Biochemist: Our target is an anti-sigma factor antagonist from Micromonosporaceae, shown here perhaps as a single domain. Proteins of this family help control transcription by binding anti-sigma factors. The binder is a 71-residue minibinder.
Target sequence: MTLSITTSTLADGAVEVSPRGEIDVENAYEIREAVAAQLSAGCPVRIELNMRHVTFIDSVGISALVAAFQLAGVSGVKLVVTRPSRFAHRQLWVTGLLGLFGNPQPFEESVTA
Starting binder: SYAEEMYEELEENVKLLKSLYNSGSLSSEQIKKVFADQEEFVSSQEELSEEDIEELKEYLQERKQRMLEQN

Co-folded model of the target and the binder:
Amino acid sequence: MTLSITTSTLADGAVEVSPRGEIDVENAYEIREAVAAQLSAGCPVRIELNMRHVTFIDSVGISALVAAFQLAGVSGVKLVVTRPSRFAHRQLWVTGLLGLFGNPQPFEESVTA
Amino acid sequence: SYAEEMYEELEENVKLLKSLYNSGSLSSEQIKKVFADQEEFVSSQEELSEEDIEELKEYLQERKQRMLEQN
Repeated sequence: MTLSITTSTLADGAVEVSPRGEIDVENAYEIREAVAAQLSAGCPVRIELNMRHVTFIDSVGISALVAAFQLAGVSGVKLVVTRPSRFAHRQLWVTGLLGLFGNPQPFEESVTA
Repeated sequence: SYAEEMYEELEENVKLLKSLYNSGSLSSEQIKKVFADQEEFVSSQEELSEEDIEELKEYLQERKQRMLEQN
């Protein structure tokens, strides 16, 4: 399973964390660590977890998202999910966690050749 | 059947929520909201009969109450 994570600072001072690929027990900790690093590096006004490129997530991955949400909350920083793939959106929806992460709308993107 | 697959998926989700609640990652207020949202998801499933929806919602309500009573 491969997962890559990029981060960027948005114009309003939020930090966007963008995982790409599959989130499971072998790499779920990387999500929490990426969020922790942003909290240590500064005082973001918000953390946005852009999940448009997440193609798989299991219960361990979802637990890591909740842990990241709680970690940001300890610092007074709101963590929301943005633009989840249809798969990621369904996983958050069936677990009842969409509201925790800001009720994001699903994103669909056509695959380009 | 779809109802049996949904029940199995909800069972796994309840196990996840129990772990999150017991670890302190979710508050009791958040747990209440999460279960309410799961019931809404179940109610929105067109493949489920009204009887199946009621059965699954009763299951979710029972699991919520047991979880909150243990803590």
What does the site look like?

Structural biologist: It is mostly helical and mostly greasy. One stretch offers S59, I62, S63, V66, A67, F69 and Q70; the other offers R90, Q91, W93, V94, T95, L97 and L100, with G96 in a loop. These are in silico predictions: structures and outcomes alike are computed from a model's view of the interface, not measured.

Biochemist: And how does the starting binder sit on it?

Structural biologist: With two helices and the loop between them. On helix 1, E9 forms a salt bridge with target R90 and touches V94, the N13 side chain hydrogen-bonds to the backbone of V94, and L16 and L20 cover S59, I62, S63 and V66. In the loop, the S25 backbone hydrogen-bonds to Q70, while L26 meets V66 and L100. On helix 2, V34 and D37 lie against G96, the Q38 side chain also bonds to the V94 backbone, and F41 rests on W93 and V94.

Biochemist: Trial 1 is F41L, on helix 2. Does a smaller greasy side chain do the job of the ring?

Structural biologist: No, predicted binding is much weaker, so the starting design remains the incumbent. F41 touches target W93 and V94; L41 keeps only W93. The likely reason is lost size and aromaticity: leucine is still hydrophobic but covers less of this patch.

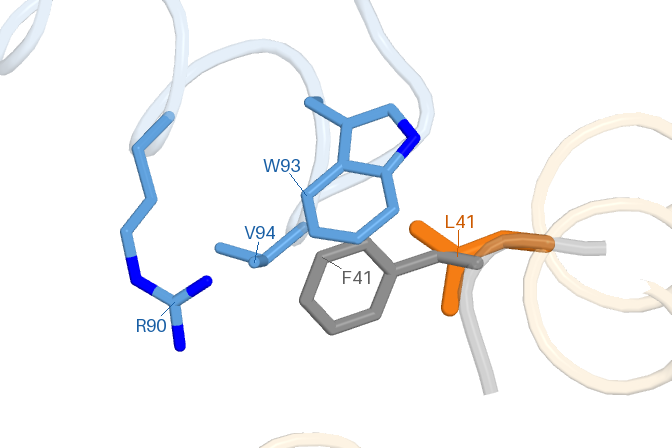
Close-up of F41L, with the old side chain in gray, the new one in orange and target residues R90, W93 and V94 in blue. The close-ups each come from a single predicted structure, whose polar contacts are dashed; the text follows the consensus of the predictions, so the two can differ.

Biochemist: Trial 2 is V34A, further up helix 2, where V34 faces target G96. What does trimming it do?

Structural biologist: The edit is predicted to be beneficial, and V34A becomes the incumbent. A34 still touches G96. Nearby, Q30 now reaches L100, and D37 gains hydrogen bonds, from its backbone to W93 and from its side chain to the backbone of G99. A smaller residue probably lets the helix settle better against the glycine.

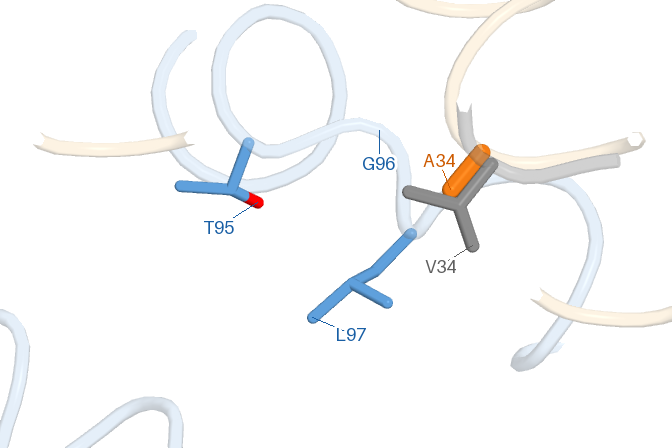
Close-up of V34A, with target residues T95, G96 and L97.

Biochemist: Trial 3 combines N13D on helix 1, S25A in the loop and E40Q on helix 2. In the incumbent, N13 touches T95, the S25 backbone bonds to Q70, and E40 lies on W93.

Structural biologist: The trio is predicted to bind worse, and V34A stays the incumbent. D13 does gain a salt bridge with target R90 and touches V94, and A25 meets S63 and V66. But the S25 bond to Q70 is gone, Q40 has no lasting contact, and the whole pose shifts, with L20 and L26 each losing a contact. The edits came together, so the blame can't be divided.

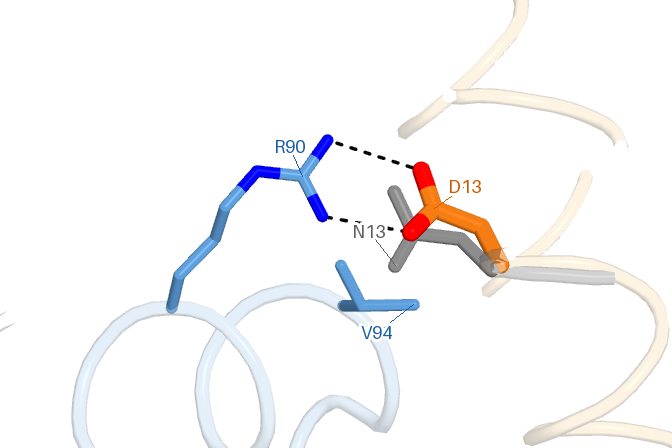
Close-up of N13D, with the old binder laid onto the new pose and target residues R90 and V94.

Biochemist: Trial 4 is A34E, putting a long, charged side chain where the alanine meets G96.

Structural biologist: The model makes it far less likely to bind, so the incumbent stands. It gives no reliable pose for E34, so there are no new contacts to compare. My inference is that glutamate is too bulky and too polar for a place beside G96 and its leucine neighbours.

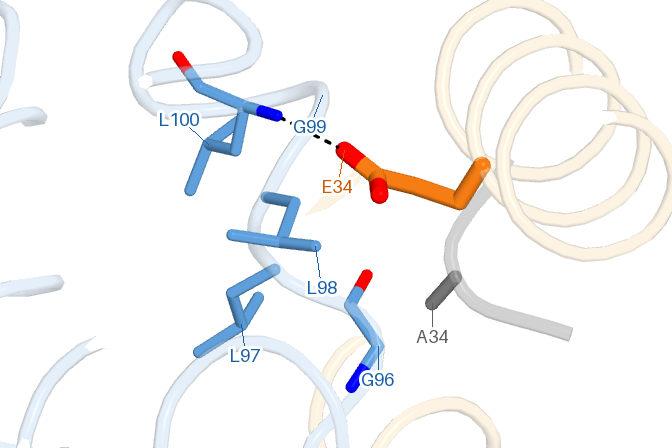
Close-up of A34E, with target residues G96, L97, L98, G99 and L100.

Biochemist: Trial 5 is Y2L, A34V and D37Q together. Y2 is near the start of helix 1, without a steady contact, and D37 is the residue bonded to W93 and to the backbones of L98 and G99.

Structural biologist: Predicted binding is much weaker, and the incumbent doesn't change. L2 finds no contact either, and V34 still touches G96. Q37 keeps G96 and the G99 backbone but loses the bonds to W93 and L98, and Q38 drops its bond to the V94 backbone. Those lost polar contacts may contribute, though no single edit is isolated.

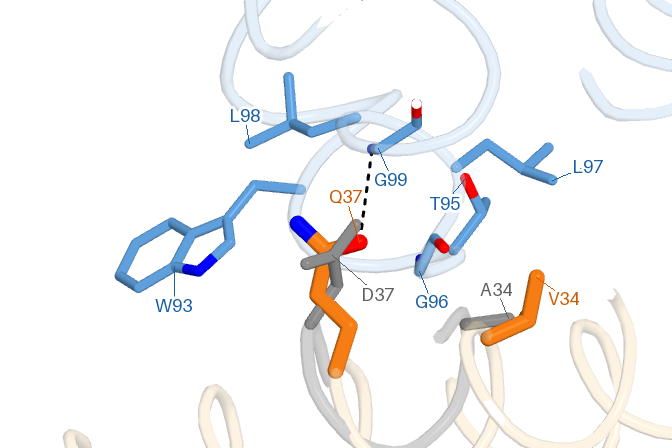
Close-up of D37Q and A34V, with target residues W93, T95, G96, L97, L98 and G99.

Biochemist: Trial 6 goes to the same spot with D37G alone. That removes the side chain entirely.

Structural biologist: It is predicted to bind better, and the incumbent now carries V34A and D37G. The contacts don't readily explain it: G37 only grazes W93 and G96, and the aspartate's hydrogen bonds are gone. The one visible gain is L17, on helix 1, now touching target L97.

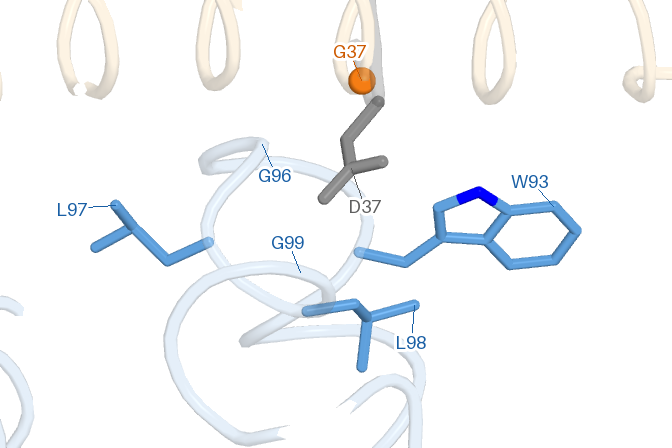
Close-up of D37G, with target residues W93, G96, L97, L98 and G99.

Biochemist: Trial 7 is E9R on helix 1, which reverses the charge facing target R90.

Structural biologist: The edit is predicted to be strongly deleterious, and the incumbent is kept. E9's salt bridge and its contact with V94 both vanish, leaving R9 close to R90. N13 regains its bond to the V94 backbone, but L17 loses L97 and Q38 loses its own bond to V94. Two positive charges side by side most likely repel.

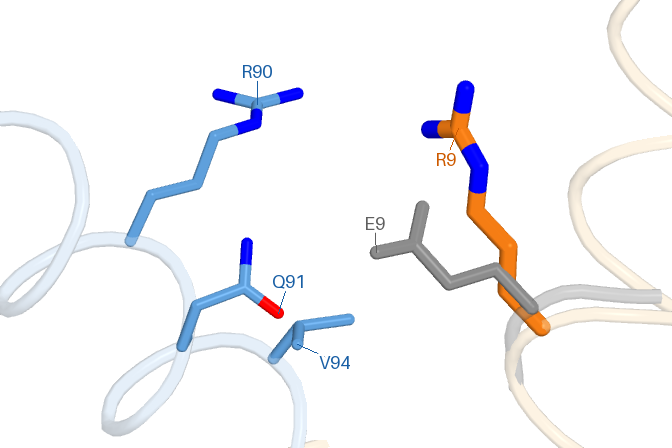
Close-up of E9R, with target residues R90, Q91 and V94.

Biochemist: Trial 8 rewrites the middle of helix 1: N13S, L16R and L20S. N13 touches V94 and T95, L16 covers S59 and I62, and L20 covers S63 and V66.

Structural biologist: The set is predicted to bind worse, so the incumbent holds. S13 makes only slight contact, R16 moves to T95, and S20 has no lasting contact. The pose shifts, bringing M6 and L10 onto W93, while L26 loses V66 and A34 loses G96. Swapping two leucines for polar residues probably uncovers the greasy surface, but the three edits can't be separated.

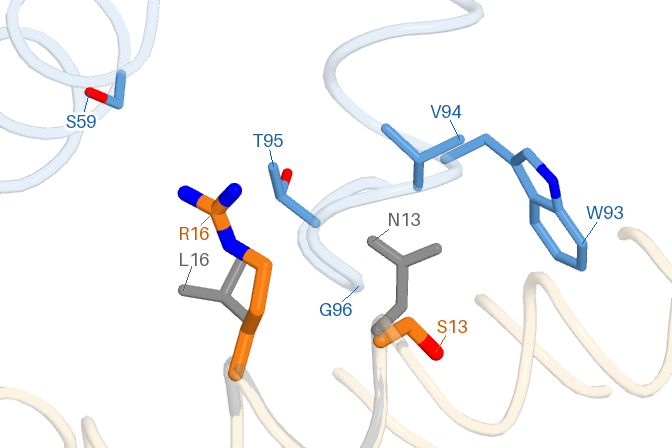
Close-up of L16R and N13S, with the old binder laid onto the new pose and target residues S59, W93, V94, T95 and G96.

Biochemist: Trial 9 is E9K, S25L and K33L. That is another positive charge near R90, a greasy residue in the loop, and another on helix 2, where K33 only brushes G96.

Structural biologist: Predicted binding is weaker, and the incumbent is unchanged. K9 still touches V94 but has no salt bridge. L25 keeps the backbone bond to Q70 and adds contact with A67 and Q70, while L33 only brushes G96, as before. L17 loses L97 and A34 loses G96. The lost charge pairing at E9 is a plausible cause, but the combination doesn't prove it.

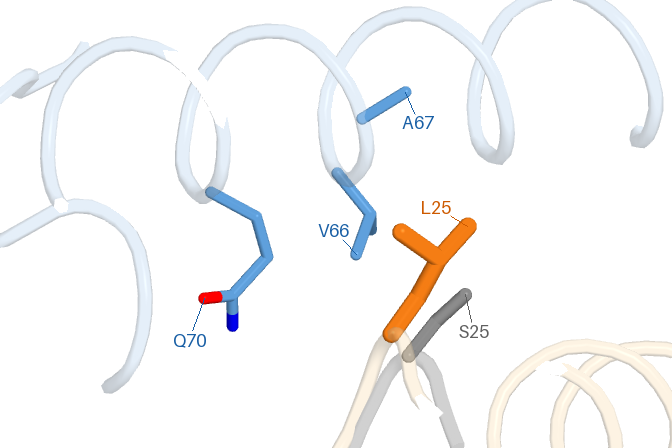
Close-up of S25L, with target residues V66, A67 and Q70.

Biochemist: Trial 10 is S25N, A34D and S44A. S44 is on helix 2, against W93; the other two positions are familiar.

Structural biologist: The trio is far less likely to bind, by the model, and the incumbent stays. No dependable pose comes out, so the fate of the old contacts with Q70, G96 and W93 can't be read. A charged aspartate facing G96 is a reasonable suspect, but the other two edits aren't cleared.

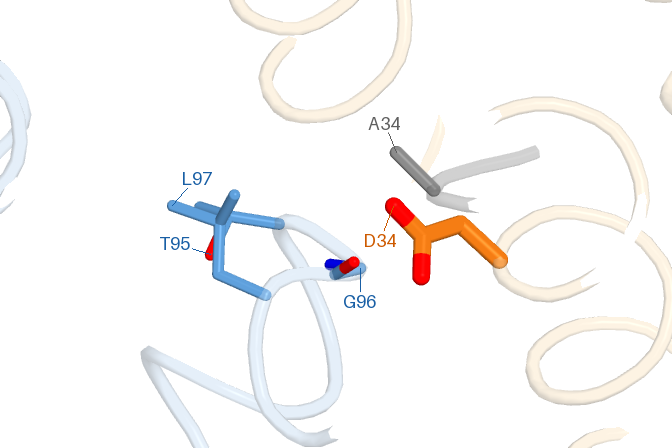
Close-up of A34D, with target residues T95, G96 and L97.

Biochemist: Trial 11 is K32R, on helix 2, one positive charge for another.

Structural biologist: It is predicted to be neutral, so the incumbent is retained. Neither K32 nor R32 has a steady contact with the target, and the charge is the same, which fits the lack of change.

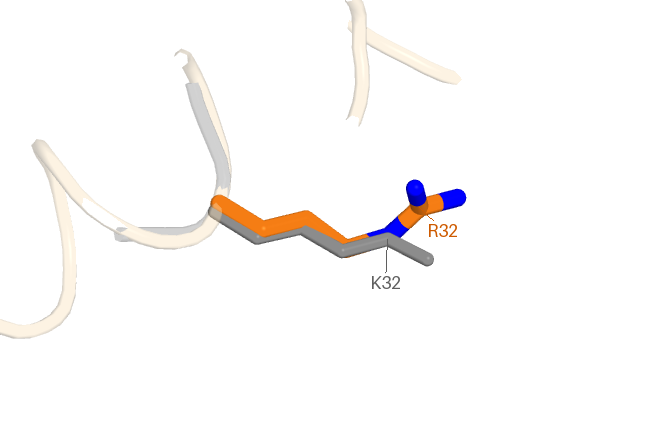
Close-up of K32R, with no target residue close enough to be drawn.

Biochemist: Trial 12 is E9I, L17V and A34P. It swaps the acid near R90 for a greasy residue, shortens the leucine on L97, and puts a proline in helix 2.

Structural biologist: Together they are predicted to bind much worse, and the incumbent remains. Again there is no trustworthy pose to compare. Isoleucine can't pair with R90, and proline tends to disrupt a helix, so either could matter; the trial doesn't say which.

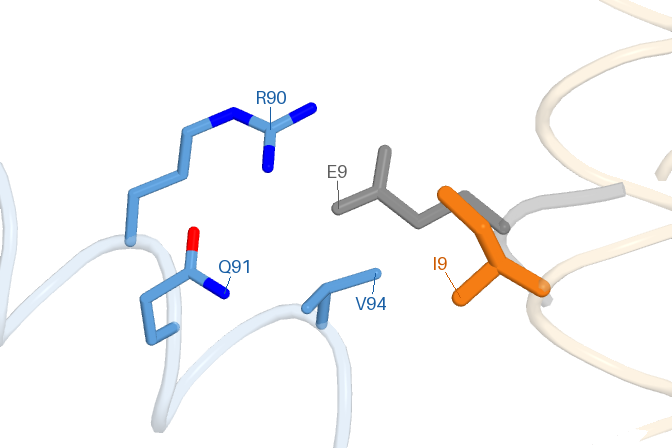
Close-up of E9I, with the variant laid onto the earlier design's pose and target residues R90, Q91 and V94.

Biochemist: Trial 13 is E9D alone. The charge stays, but the side chain is one carbon shorter.

Structural biologist: Even so, predicted binding is much weaker, and the incumbent stays put. D9 has no steady contact: both the salt bridge with R90 and the touch on V94 are lost, and L17 loses L97. The shorter acid probably falls short of R90, so length seems to matter as well as charge.

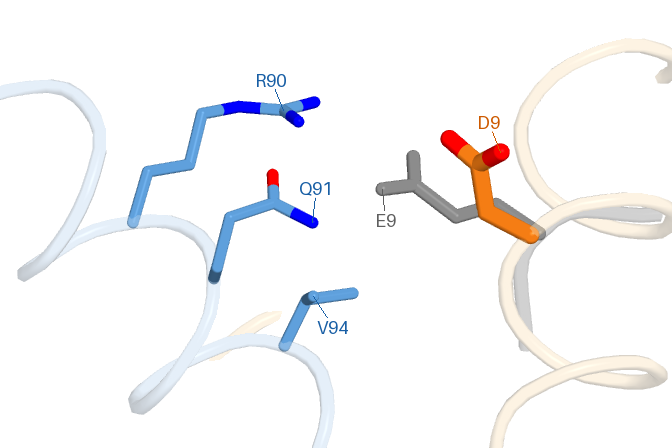
Close-up of E9D, with target residues R90, Q91 and V94.

Biochemist: Trial 14 brings back S25L, now with Q38I and E40G on helix 2. Q38 touches T95 and bonds to the V94 backbone; E40 barely reaches W93.

Structural biologist: This set is predicted to be beneficial, and all three edits join V34A and D37G in the incumbent. L25 adds contact with A67 and Q70 while keeping its backbone bond to Q70. I38 stays on T95 but gives up the side-chain bond to V94, which N13 now makes instead. L16 also gains T95, though L17 loses L97. Added greasy contact in the loop may help, but the credit belongs to the set.

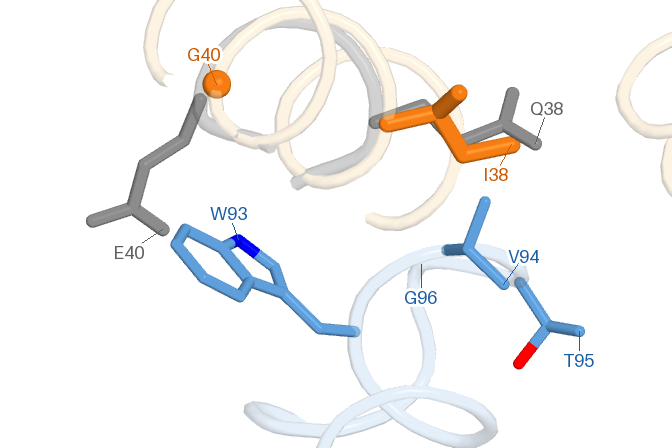
Close-up of Q38I and E40G, with target residues W93, V94, T95 and G96.

Biochemist: Trial 15 is M67I, on helix 3.

Structural biologist: No real change in predicted binding, so the incumbent is the same. Neither side chain has a steady contact with the target, so little effect is unsurprising.

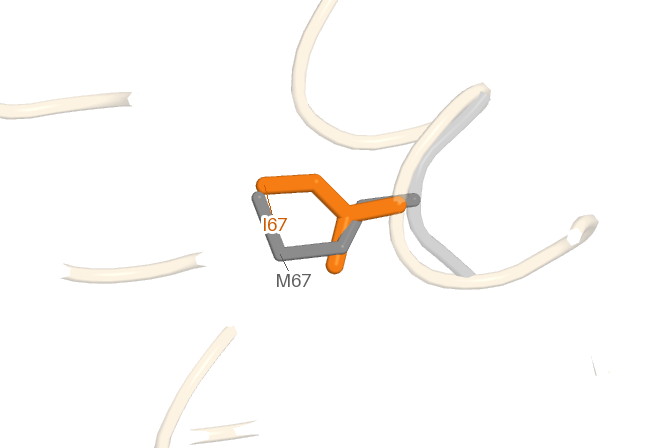
Close-up of M67I, with no target residue close enough to be drawn.

Biochemist: Trial 16 is E9P, which removes the acid and puts a proline in helix 1.

Structural biologist: The edit is predicted to be deleterious, and the incumbent carries on. P9 makes no lasting contact, so the salt bridge with R90 and the touch on V94 are lost, although N13 picks up V94. Losing the charge that pairs with R90 is the simplest explanation.

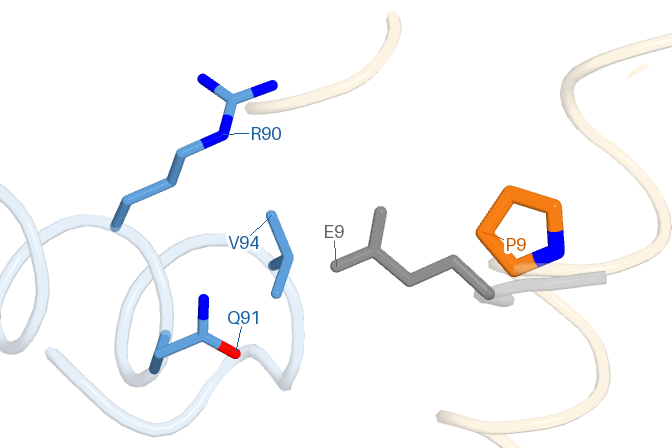
Close-up of E9P, with target residues R90, Q91 and V94.

Biochemist: Trial 17 is Q30M, near the start of helix 2, where Q30 touches L100.

Structural biologist: It comes out about level in predicted binding, and the incumbent keeps Q30. M30 touches L100 too. I38 gains G96 while L26 loses L100, so the contacts show no clear advantage either way.

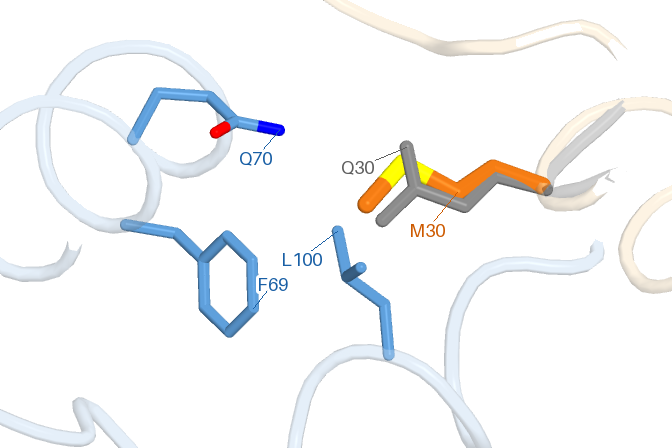
Close-up of Q30M, with target residues F69, Q70 and L100.

Biochemist: Trial 18 is N13Q, L20K and F41L. N13 bonds to the V94 backbone, L20 covers S63 and V66, and F41 now spans R90, W93 and V94.

Structural biologist: The model predicts much worse binding, and the incumbent is not replaced. There is no reliable pose to read. F41L was also strongly unfavorable alone in trial 1, and a charged lysine suits a greasy patch poorly, but the shares can't be split.

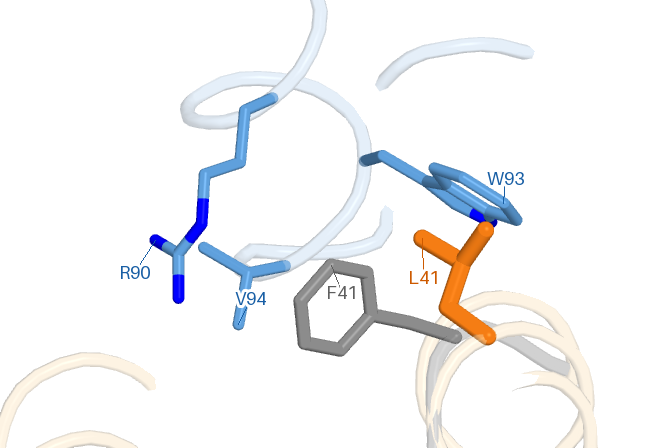
Close-up of F41L, with the variant laid onto the earlier design's pose and target residues R90, W93 and V94.

Biochemist: That was the last trial. Which design is the overall best?

Structural biologist: The incumbent from trial 14, with V34A, D37G, S25L, Q38I and E40G. It is predicted to bind far better than the starting design.
Final binder: SYAEEMYEELEENVKLLKSLYNSGLLSSEQIKKAFAGIEGFVSSQEELSEEDIEELKEYLQERKQRMLEQN

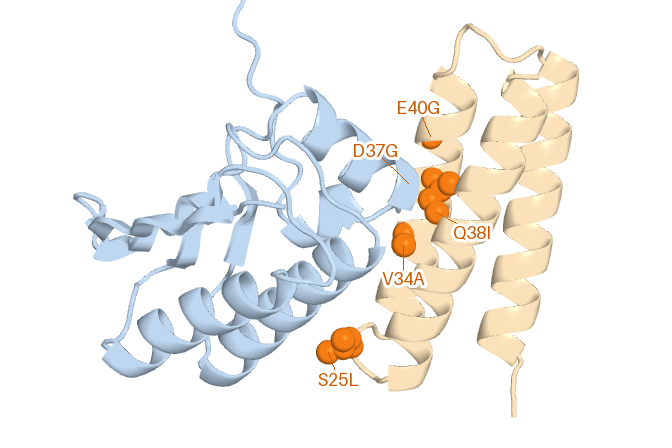
The whole final complex, with the target in pale blue, the binder in pale orange, and the side chains that differ from the start as orange spheres.

Biochemist: So what does this target want from a binder?

Structural biologist: At position 9, the predictions favor glutamate, which pairs with R90. Aspartate, arginine and proline each do worse alone, and lysine and isoleucine do worse in combinations. At 41, they favor phenylalanine over leucine, across W93 and V94.

At 34, facing G96, they favor a small residue. Alanine beats valine directly and glutamate fails alone; aspartate and proline appear only in losing sets. At 37, glycine beats aspartate, for reasons the contacts don't show.

Biochemist: And the rest of the surface?

Structural biologist: Keep L16 and L20 greasy over S59, I62, S63 and V66, and keep N13 near V94 and T95. Polar or charged replacements for those leucines come out worse, as do the changes at N13, but always in company, so that advice is softer. L25 beside A67 and Q70, I38 on T95 and G40 are favored as a set, although L25 also appears in a losing one.

Position 30 tolerates glutamine or methionine against L100. K32R and M67I, away from the target, change little. Above all, the predictions favor avoiding a positive charge near R90, bulk or charge against G96, and a smaller side chain in place of F41.